# Substitutions in a nanobody against a DNA-packaging protein

The surface this nanobody covers on its target, a DNA-packaging protein, is largely helical, with hydrophobic and acidic side chains bordered by loops.

Target sequence: MDFLAKVKTALGITSDYMDDLLSVYIDEVKQYMLGAGVDPMVVESEKSTGCIIRGVADLWNYGKGDATLSPYFRERVVQLCREDA

Starting nanobody: QVQLVESGGGLVQAGGSLRLSCAASGSTSGILARGWYRQAPGKQRELVAAITSSGYIYYADSVKGRFTLSRDNAKNTVYLQMNSLKPEDTAVYYCNVTDDGEYWGQGTQVTVSS

Predicted structure:
Amino acid sequence: MDFLAKVKTALGITSDYMDDLLSVYIDEVKQYMLGAGVDPMVVESEKSTGCIIRGVADLWNYGKGDATLSPYFRERVVQLCREDA
Amino acid sequence: QVQLVESGGGLVQAGGSLRLSCAASGSTSGILARGWYRQAPGKQRELVAAITSSGYIYYADSVKGRFTLSRDNAKNTVYLQMNSLKPEDTAVYYCNVTDDGEYWGQGTQVTVSS
């Protein structure tokens, strides 16, 4: 599933010049979710959209200090571990 | 401001290896990512590999398993080790630093002959 457009809409990003970097952060969030035990088919499903958006928003913090994944994000990942695709 | 100095490009036979280096100098706070892009003649620039502020390393599918990105924070330098090179890897390779803006190196030519 291509999450880039949904992430850009949620973050209010209207230009294309950050698309490569946004895609890298989406990949980082997906890899975290897989490592935490989310089913690969669930990771790529619409069920993951909100979780992916939150994870990218958490990491998208240049110039503002250390980027960390929030407790809210981590709780959503736990919930997704119980989901079937 | 950030200045980026690239080195390590050249001509190599298919199957060979090259190591690119990118040393950064100047003020670099709030870095989102460091990495390498490439652009072949007549093609759009594409991201090859990047390391994020958290230390996550991304590779384009076309280079996974062949290229390795690393960094030396003490030298403020990132490296791209390119192994098992193919003619399709021929391009100008650009070092990039992204923070609240983008900074680019001058580009270094990599040519892979068959």

All binding outcomes and structures here come from computation, not measurement. Numbering runs sequentially along each chain and follows no antibody scheme. Each design modifies the nanobody's best version so far, called the reference, and is compared with it.

## Design 1: L32I and S54Y

Leu32 in CDR1 rests against target Leu21 and Tyr62, with a backbone hydrogen bond to Tyr25. Ser54 in CDR2 hydrogen-bonds to target Glu28. If we introduce L32I and S54Y, we see far looser predicted binding. No reliable pose emerges, though the bulky tyrosine may crowd Glu28.

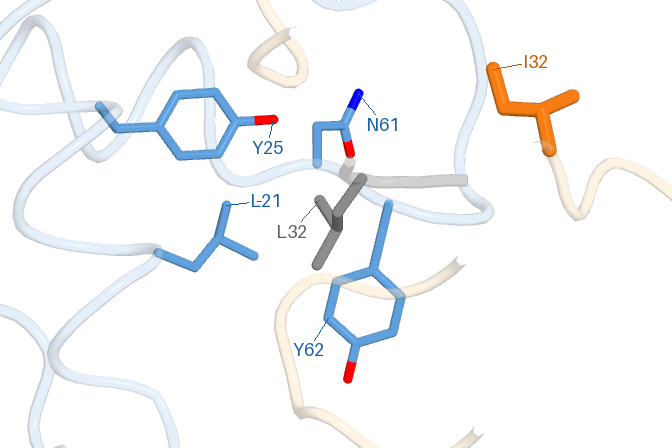
L32I overlaid on the reference pose near target Leu21, Tyr25 and Tyr62, with the old side chain gray, the new one orange and target residues blue. Throughout, dashed lines are the polar contacts of just the one model drawn; some don't hold up in repeat predictions, and the text doesn't count them.

## Design 2: T98V and D100E

In CDR3, Thr98 contacts target Met18 and Leu21, while Asp100 grazes Tyr62. In a word, the prediction for T98V with D100E is neutral. Valine, shaped like threonine, keeps the same partners, and Glu100 finds no lasting contact. The reference stays.

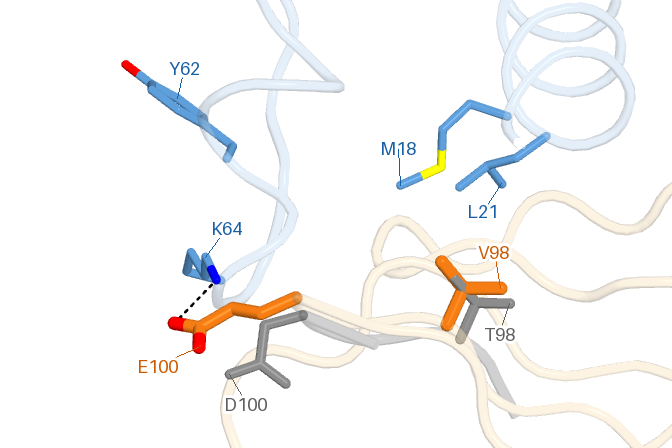
T98V and D100E with target Met18, Leu21, Tyr62 and Lys64.

## Design 3: A33I, Y56H and E102D

Ala33 in CDR1 touches target Leu21, and Glu102 in CDR3 brushes Tyr17. Tyr56 in CDR2 lies across target Val24, Asp27, Glu28 and Gln31, hydrogen-bonding to Asp27. If A33I, Y56H and E102D are introduced, the computed verdict is severe impairment. The pose is uncertain, but shrinking such a well-connected ring could contribute.

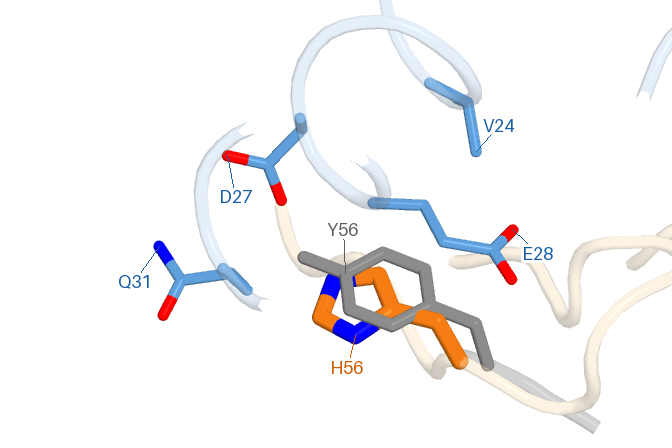
Y56H overlaid on the reference pose beside target Val24, Asp27, Glu28 and Gln31.

## Design 4: L32W, A33V and T52S

Leu32 and Ala33 both meet target Leu21, while Thr52 in CDR2 leans on Tyr25 and hydrogen-bonds to Glu28. The variant with L32W, A33V and T52S is a weaker predicted binder. Its placement is unreliable; added CDR1 bulk and the loss of threonine's methyl are both possible causes.

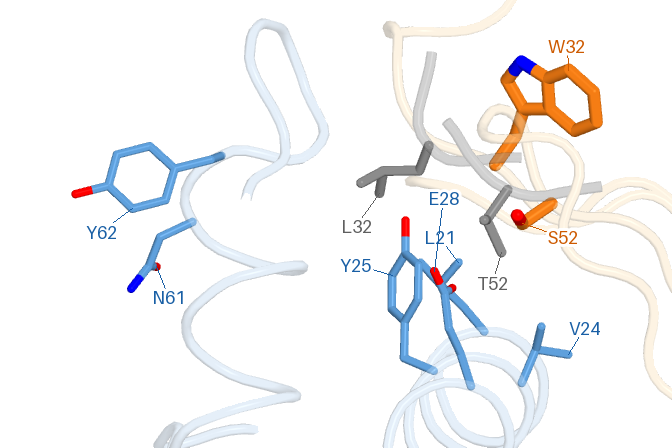
L32W and T52S near target Leu21, Tyr25, Glu28 and Tyr62.

## Design 5: S53L and Y56R

Ser53 in CDR2 skims target Tyr25 and Ala67, and Tyr56 covers the helix around Asp27. With S53L and Y56R, the modelled nanobody holds the target far less firmly. No dependable pose forms, which suggests that a positive charge near acidic residues is not enough.

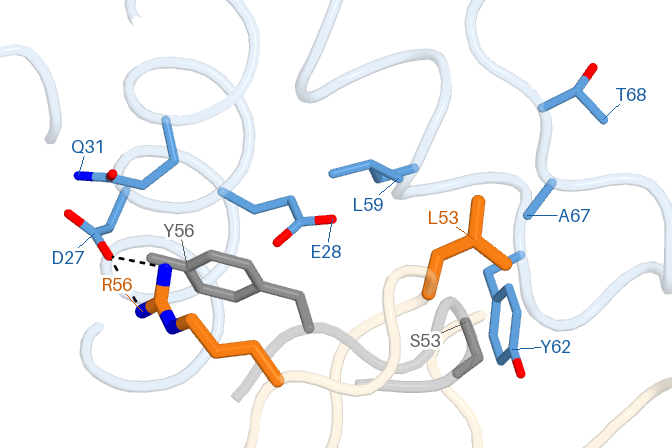
S53L and Y56R near target Asp27, Glu28, Gln31 and Ala67.

## Design 6: Y56K and Y58V

Tyr56 and Tyr58 in CDR2 both lie against target Val24. If we introduce Y56K and Y58V, predicted binding loosens greatly. The complex is poorly defined, perhaps because neither replacement offers the broad face of a ring.

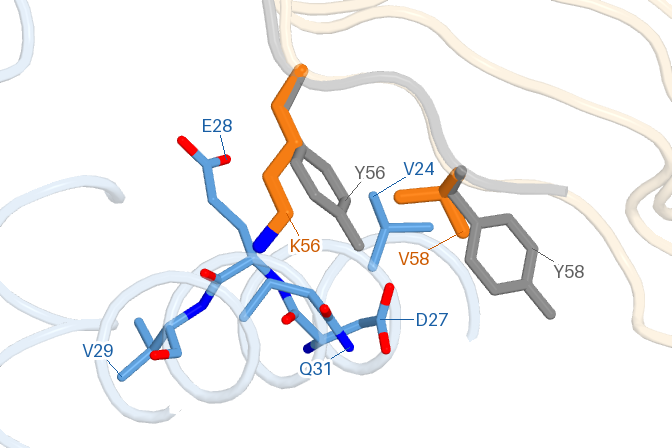
Y56K and Y58V overlaid on the reference pose near target Val24, Asp27 and Glu28.

## Design 7: T52K and Y58F

Thr52 engages target Tyr25 and Glu28, and Tyr58 meets Val24. Summed up briefly, T52K with Y58F is predicted to be much worse. There is no trustworthy pose. Phenylalanine keeps the ring, so the long lysine is the likelier problem, though neither is tested alone.

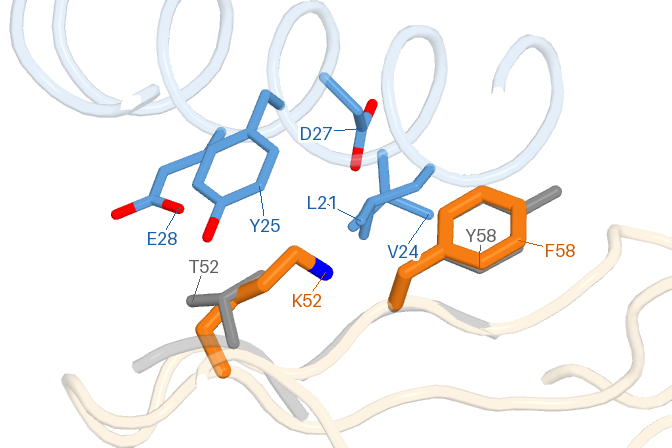
T52K and Y58F overlaid on the reference pose near target Val24, Tyr25 and Glu28.

## Design 8: T52P and D100F

Thr52 offers its hydroxyl to target Glu28, while Asp100 only skirts Tyr62. For T52P with D100F, the modelled verdict is heavy impairment, without a settled pose. Proline lacks the hydroxyl and may distort CDR2, while phenylalanine adds bulk to CDR3.

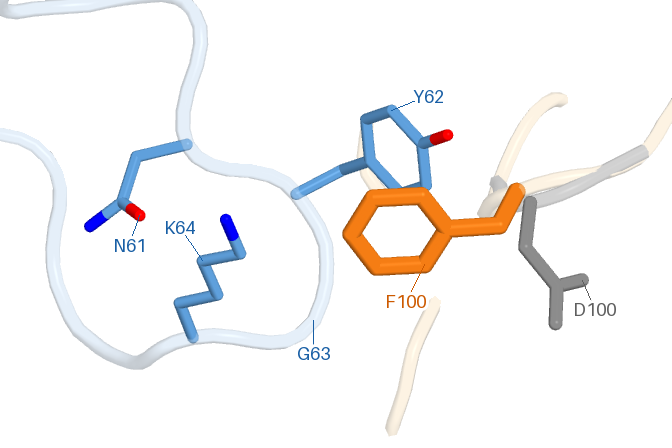
D100F overlaid on the reference pose beside target Asn61, Tyr62, Gly63 and Lys64.

## Design 9: S53V and Y56N

Ser53 lightly touches target Tyr25 and Ala67, and Tyr56 bonds to Asp27. The variant with S53V and Y56N is a much weaker binder by prediction. Its position is unresolved. Asparagine can donate hydrogen bonds but probably lacks tyrosine's reach and surface.

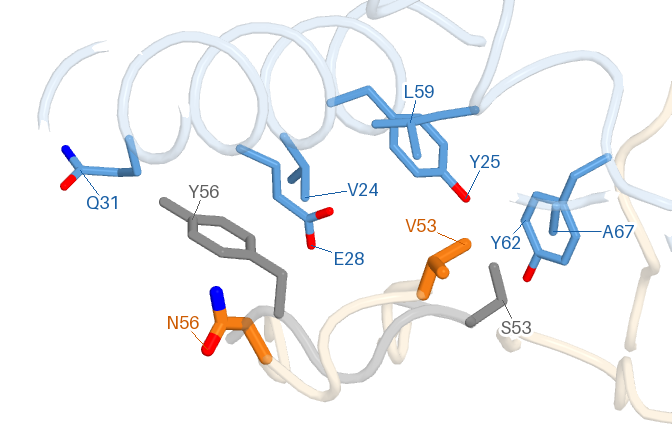
Y56N and S53V near target Val24, Tyr25, Glu28 and Ala67.

## Design 10: G30Q and A33L

Gly30 in CDR1 grazes target Tyr62 and Gly63, and Ala33 contacts Leu21. With G30Q and A33L, the nanobody is expected to hold the target about as firmly.

Gln30 has no steady partner, while Leu33 keeps target Leu21 and adds Val24. However, Leu32 loses its bond to target Tyr25, Thr52 its bond to Glu28, and Thr98 its contact with Leu21. Gains and losses seem to cancel, and the starting nanobody remains the reference.

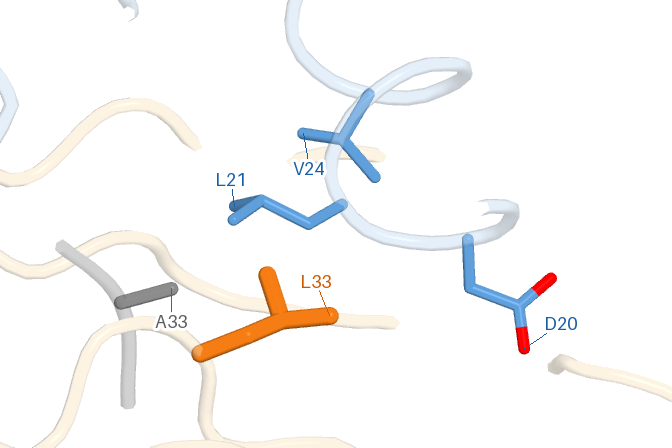
A33L beside target Asp20, Leu21 and Val24.

## Design 11: G30A and Y56H

Gly30 sits at the edge of the target loop at Gly63, while Tyr56 spans Val24 to Gln31. If we introduce G30A and Y56H, we see looser computed binding. Ala30 remains marginal. His56 keeps the bond to target Asp27 and the contacts with Glu28 and Gln31 but misses Val24, so the smaller ring may cover too little helix.

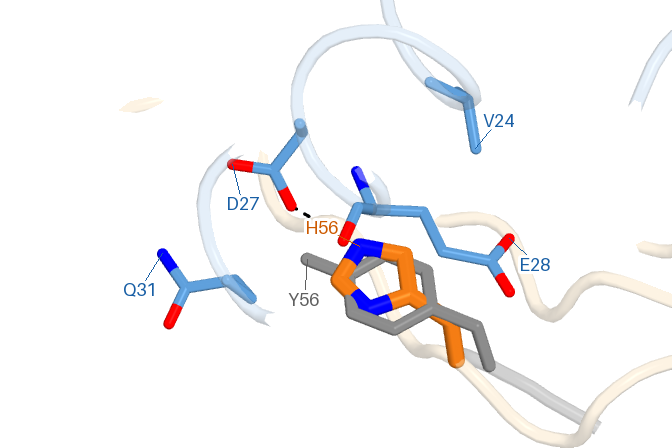
Y56H against target Val24, Asp27, Glu28 and Gln31.

## Design 12: L32M and E102Q

Leu32 contacts target Leu21 and Tyr62 and bonds through its backbone to Tyr25; Glu102 just reaches Tyr17. In a word, the prediction for L32M with E102Q is better.

Met32 nestles among target Leu21, Tyr25, Trp60, Gly63 and Lys64, giving up Tyr62 and the backbone bond. Gln102 stays peripheral, and Thr98 loses target Leu21. The flexible, unbranched methionine plausibly fits between helix and loop better, although removing the charge at 102 may also help. This design becomes the reference.

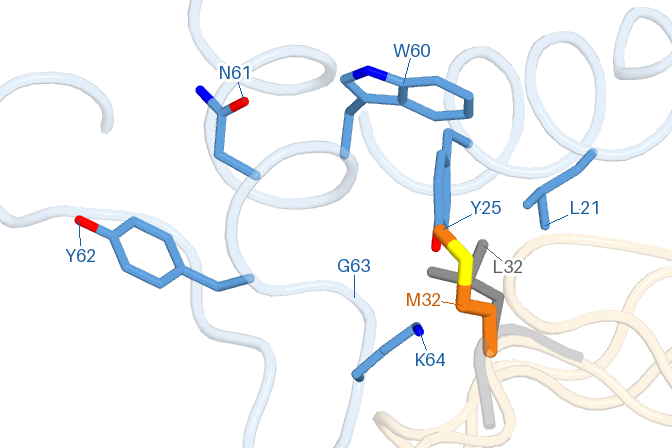
L32M among target Leu21, Tyr25, Trp60, Gly63 and Lys64.

## Design 13: S53I and Y56H

Ser53 now hydrogen-bonds to the backbone of target Gly63, and Tyr56 still spans the helix. If S53I and Y56H are introduced, the predicted verdict is impairment. Ile53 has no hydroxyl and merely brushes target Gly63 and Gly65. His56 bonds to target Asp27 and the Glu28 backbone but again misses Val24. Either loss could outweigh the added bond.

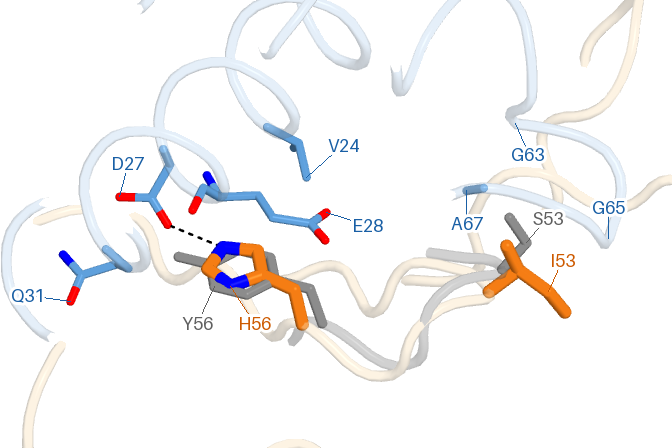
Y56H and S53I near target Val24, Asp27, Glu28, Gly63 and Gly65.

## Design 14: T52P, Y56E and T98P

Thr52 rests on target Tyr25, Tyr56 bonds to Asp27, and Thr98 touches Met18. Carrying T52P, Y56E and T98P, the variant is a far weaker predicted binder, with no credible pose. The prolines may strain their backbones, and Glu56 would probably be repelled by target Asp27 and Glu28.

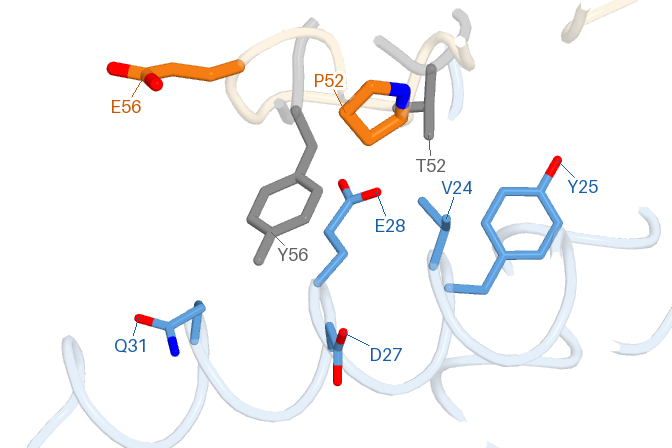
Y56E and T52P near target Tyr25, Asp27 and Glu28.

## Design 15: T98V and G101K

Thr98 contacts target Met18, while Gly101 in CDR3 has no regular partner. With T98V and G101K, the modelled nanobody holds the target more firmly.

Val98 keeps target Met18, and Lys101 only grazes Tyr17 and Met18. The clearest change is at the nanobody's Gln102, which now lies against both and gains a backbone hydrogen bond to Tyr17. Since T98V was part of a neutral pair in design 2, replacing the flexible glycine may be what settles CDR3, though the background also differs. Both substitutions join the reference.

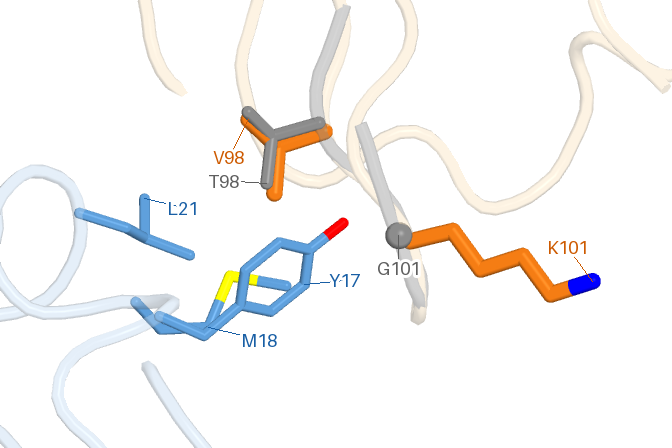
T98V and G101K with target Tyr17, Met18 and Leu21.

## Design 16: G30S, M32L and Q102E

Gly30 skims target Lys64, Met32 contacts Leu21, Tyr25, Trp60 and Lys64, and Gln102 engages Tyr17 and Met18. If we introduce G30S, M32L and Q102E, predicted binding loosens.

Ser30 stays marginal. Leu32 regains its backbone bond to target Tyr25 but lacks Trp60 and Lys64, and Glu102 only brushes Tyr17. Val98 picks up target Leu21, while Tyr58 loses Asp27. The result supports the Met32 and Gln102 pair without separating their contributions.

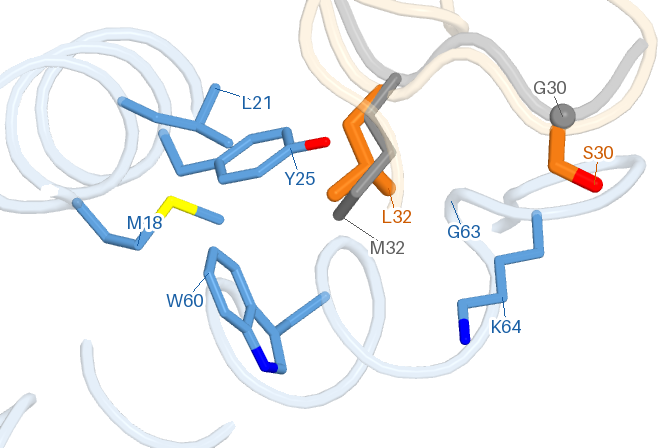
M32L and G30S near target Leu21, Tyr25, Trp60, Gly63 and Lys64.

## Design 17: S54T, D99T and K101D

Ser54 hydrogen-bonds to target Glu28. In CDR3, Asp99 grazes target Met18, and Lys101 grazes Tyr17 and Met18. Summed up in a word, S54T with D99T and K101D is better, by prediction.

Thr54 preserves the bond to target Glu28 and adds contact with Ala67, probably through its extra methyl. Thr99 stays peripheral, and Asp101 hydrogen-bonds to target Tyr17, so a positive charge at 101 seems unnecessary. The credit cannot be divided, and all three pass into the reference.

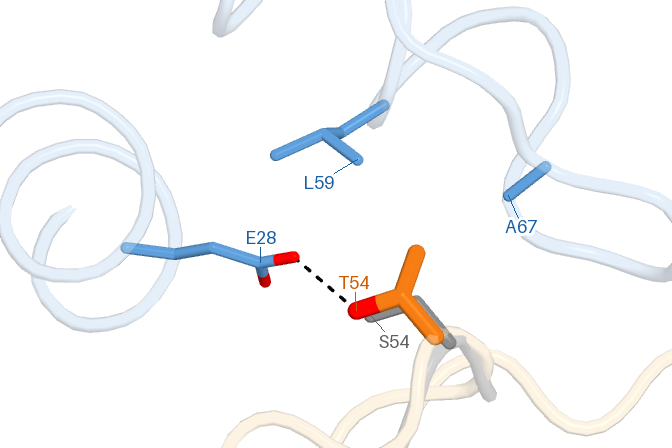
S54T beside target Glu28, Leu59 and Ala67.

## Design 18: Y56K and V98I

Tyr56 bonds to target Asp27 and lies along Glu28 and Gln31, while Val98 meets Met18. If Y56K and V98I are introduced, the computed verdict is severe impairment. No clear pose results. As in design 6, lysine appears to be a poor stand-in for the ring, though the larger isoleucine may contribute.

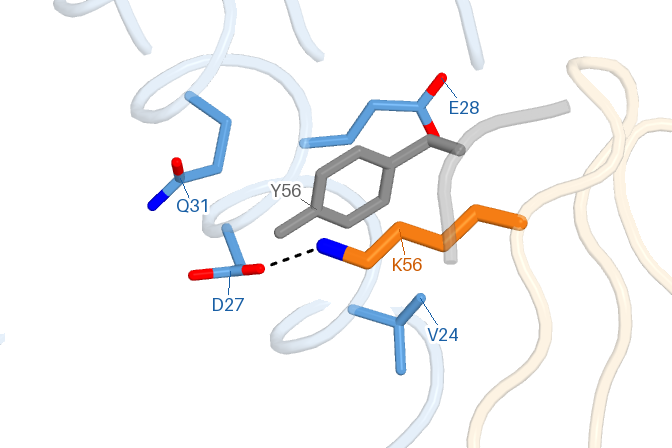
Y56K near target Val24, Asp27, Glu28 and Gln31.

## Design 19: T52H and Y56L

Thr52 contacts target Tyr25 and bonds to Glu28, and Tyr56 bonds to Asp27. The variant with T52H and Y56L is expected to be a much weaker binder, and it cannot be placed reliably. Histidine may be too bulky at 52, and leucine's side chain cannot hydrogen-bond.

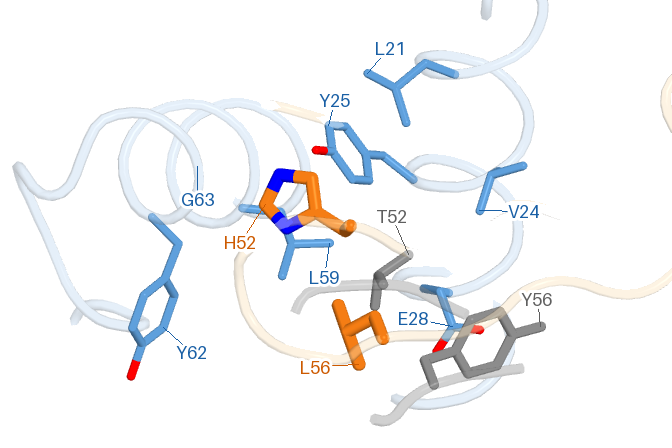
T52H and Y56L near target Val24, Tyr25 and Glu28.

## The final nanobody

Design 17 is the best overall, carrying L32M, S54T, T98V, D99T, G101D and E102Q relative to the start. Its predicted binding is far better than the starting nanobody's, and its interface is modelled with confidence.

Final nanobody: QVQLVESGGGLVQAGGSLRLSCAASGSTSGIMARGWYRQAPGKQRELVAAITSTGYIYYADSVKGRFTLSRDNAKNTVYLQMNSLKPEDTAVYYCNVVTDDQYWGQGTQVTVSS

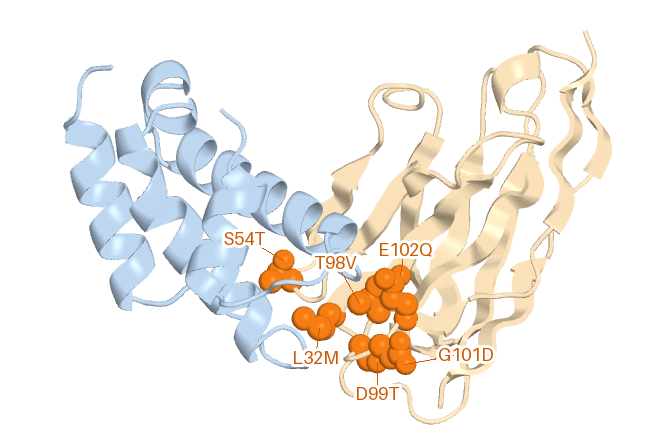
The final complex, with the target pale blue, the nanobody pale orange and side chains that differ from the start as orange spheres.

## What the target wants from a binder

Along the target's helix, the predictions favor aromatic rings and small hydroxyl-bearing side chains in CDR2. Tyr56 bonds to target Asp27 and covers Glu28 and Gln31, while Tyr58 covers Val24 and Asp27. Thr52 and Thr54 bond to target Glu28, and Ser53 to the Gly63 backbone. Framework Tyr37 adds a hydrogen bond to target Asp20.

At position 32, they favor a flexible hydrophobic methionine reaching target Leu21, Tyr25, Trp60 and Lys64. In CDR3, they favor compact Val98 against target Met18, with polar Asp101 and Gln102 bonding to Tyr17. The unchanged Asp100 forms a salt bridge with target Lys64 in the final model.

The predictions argue against replacing Tyr56 or Thr52, even with positive residues aimed at the acidic helix, and against hydrophobic side chains at 53. Every design that does so fares worse, although always with other substitutions present. The gains come with modest changes around an intact Thr52 and Tyr56, and whether any of these nanobodies really binds remains unknown.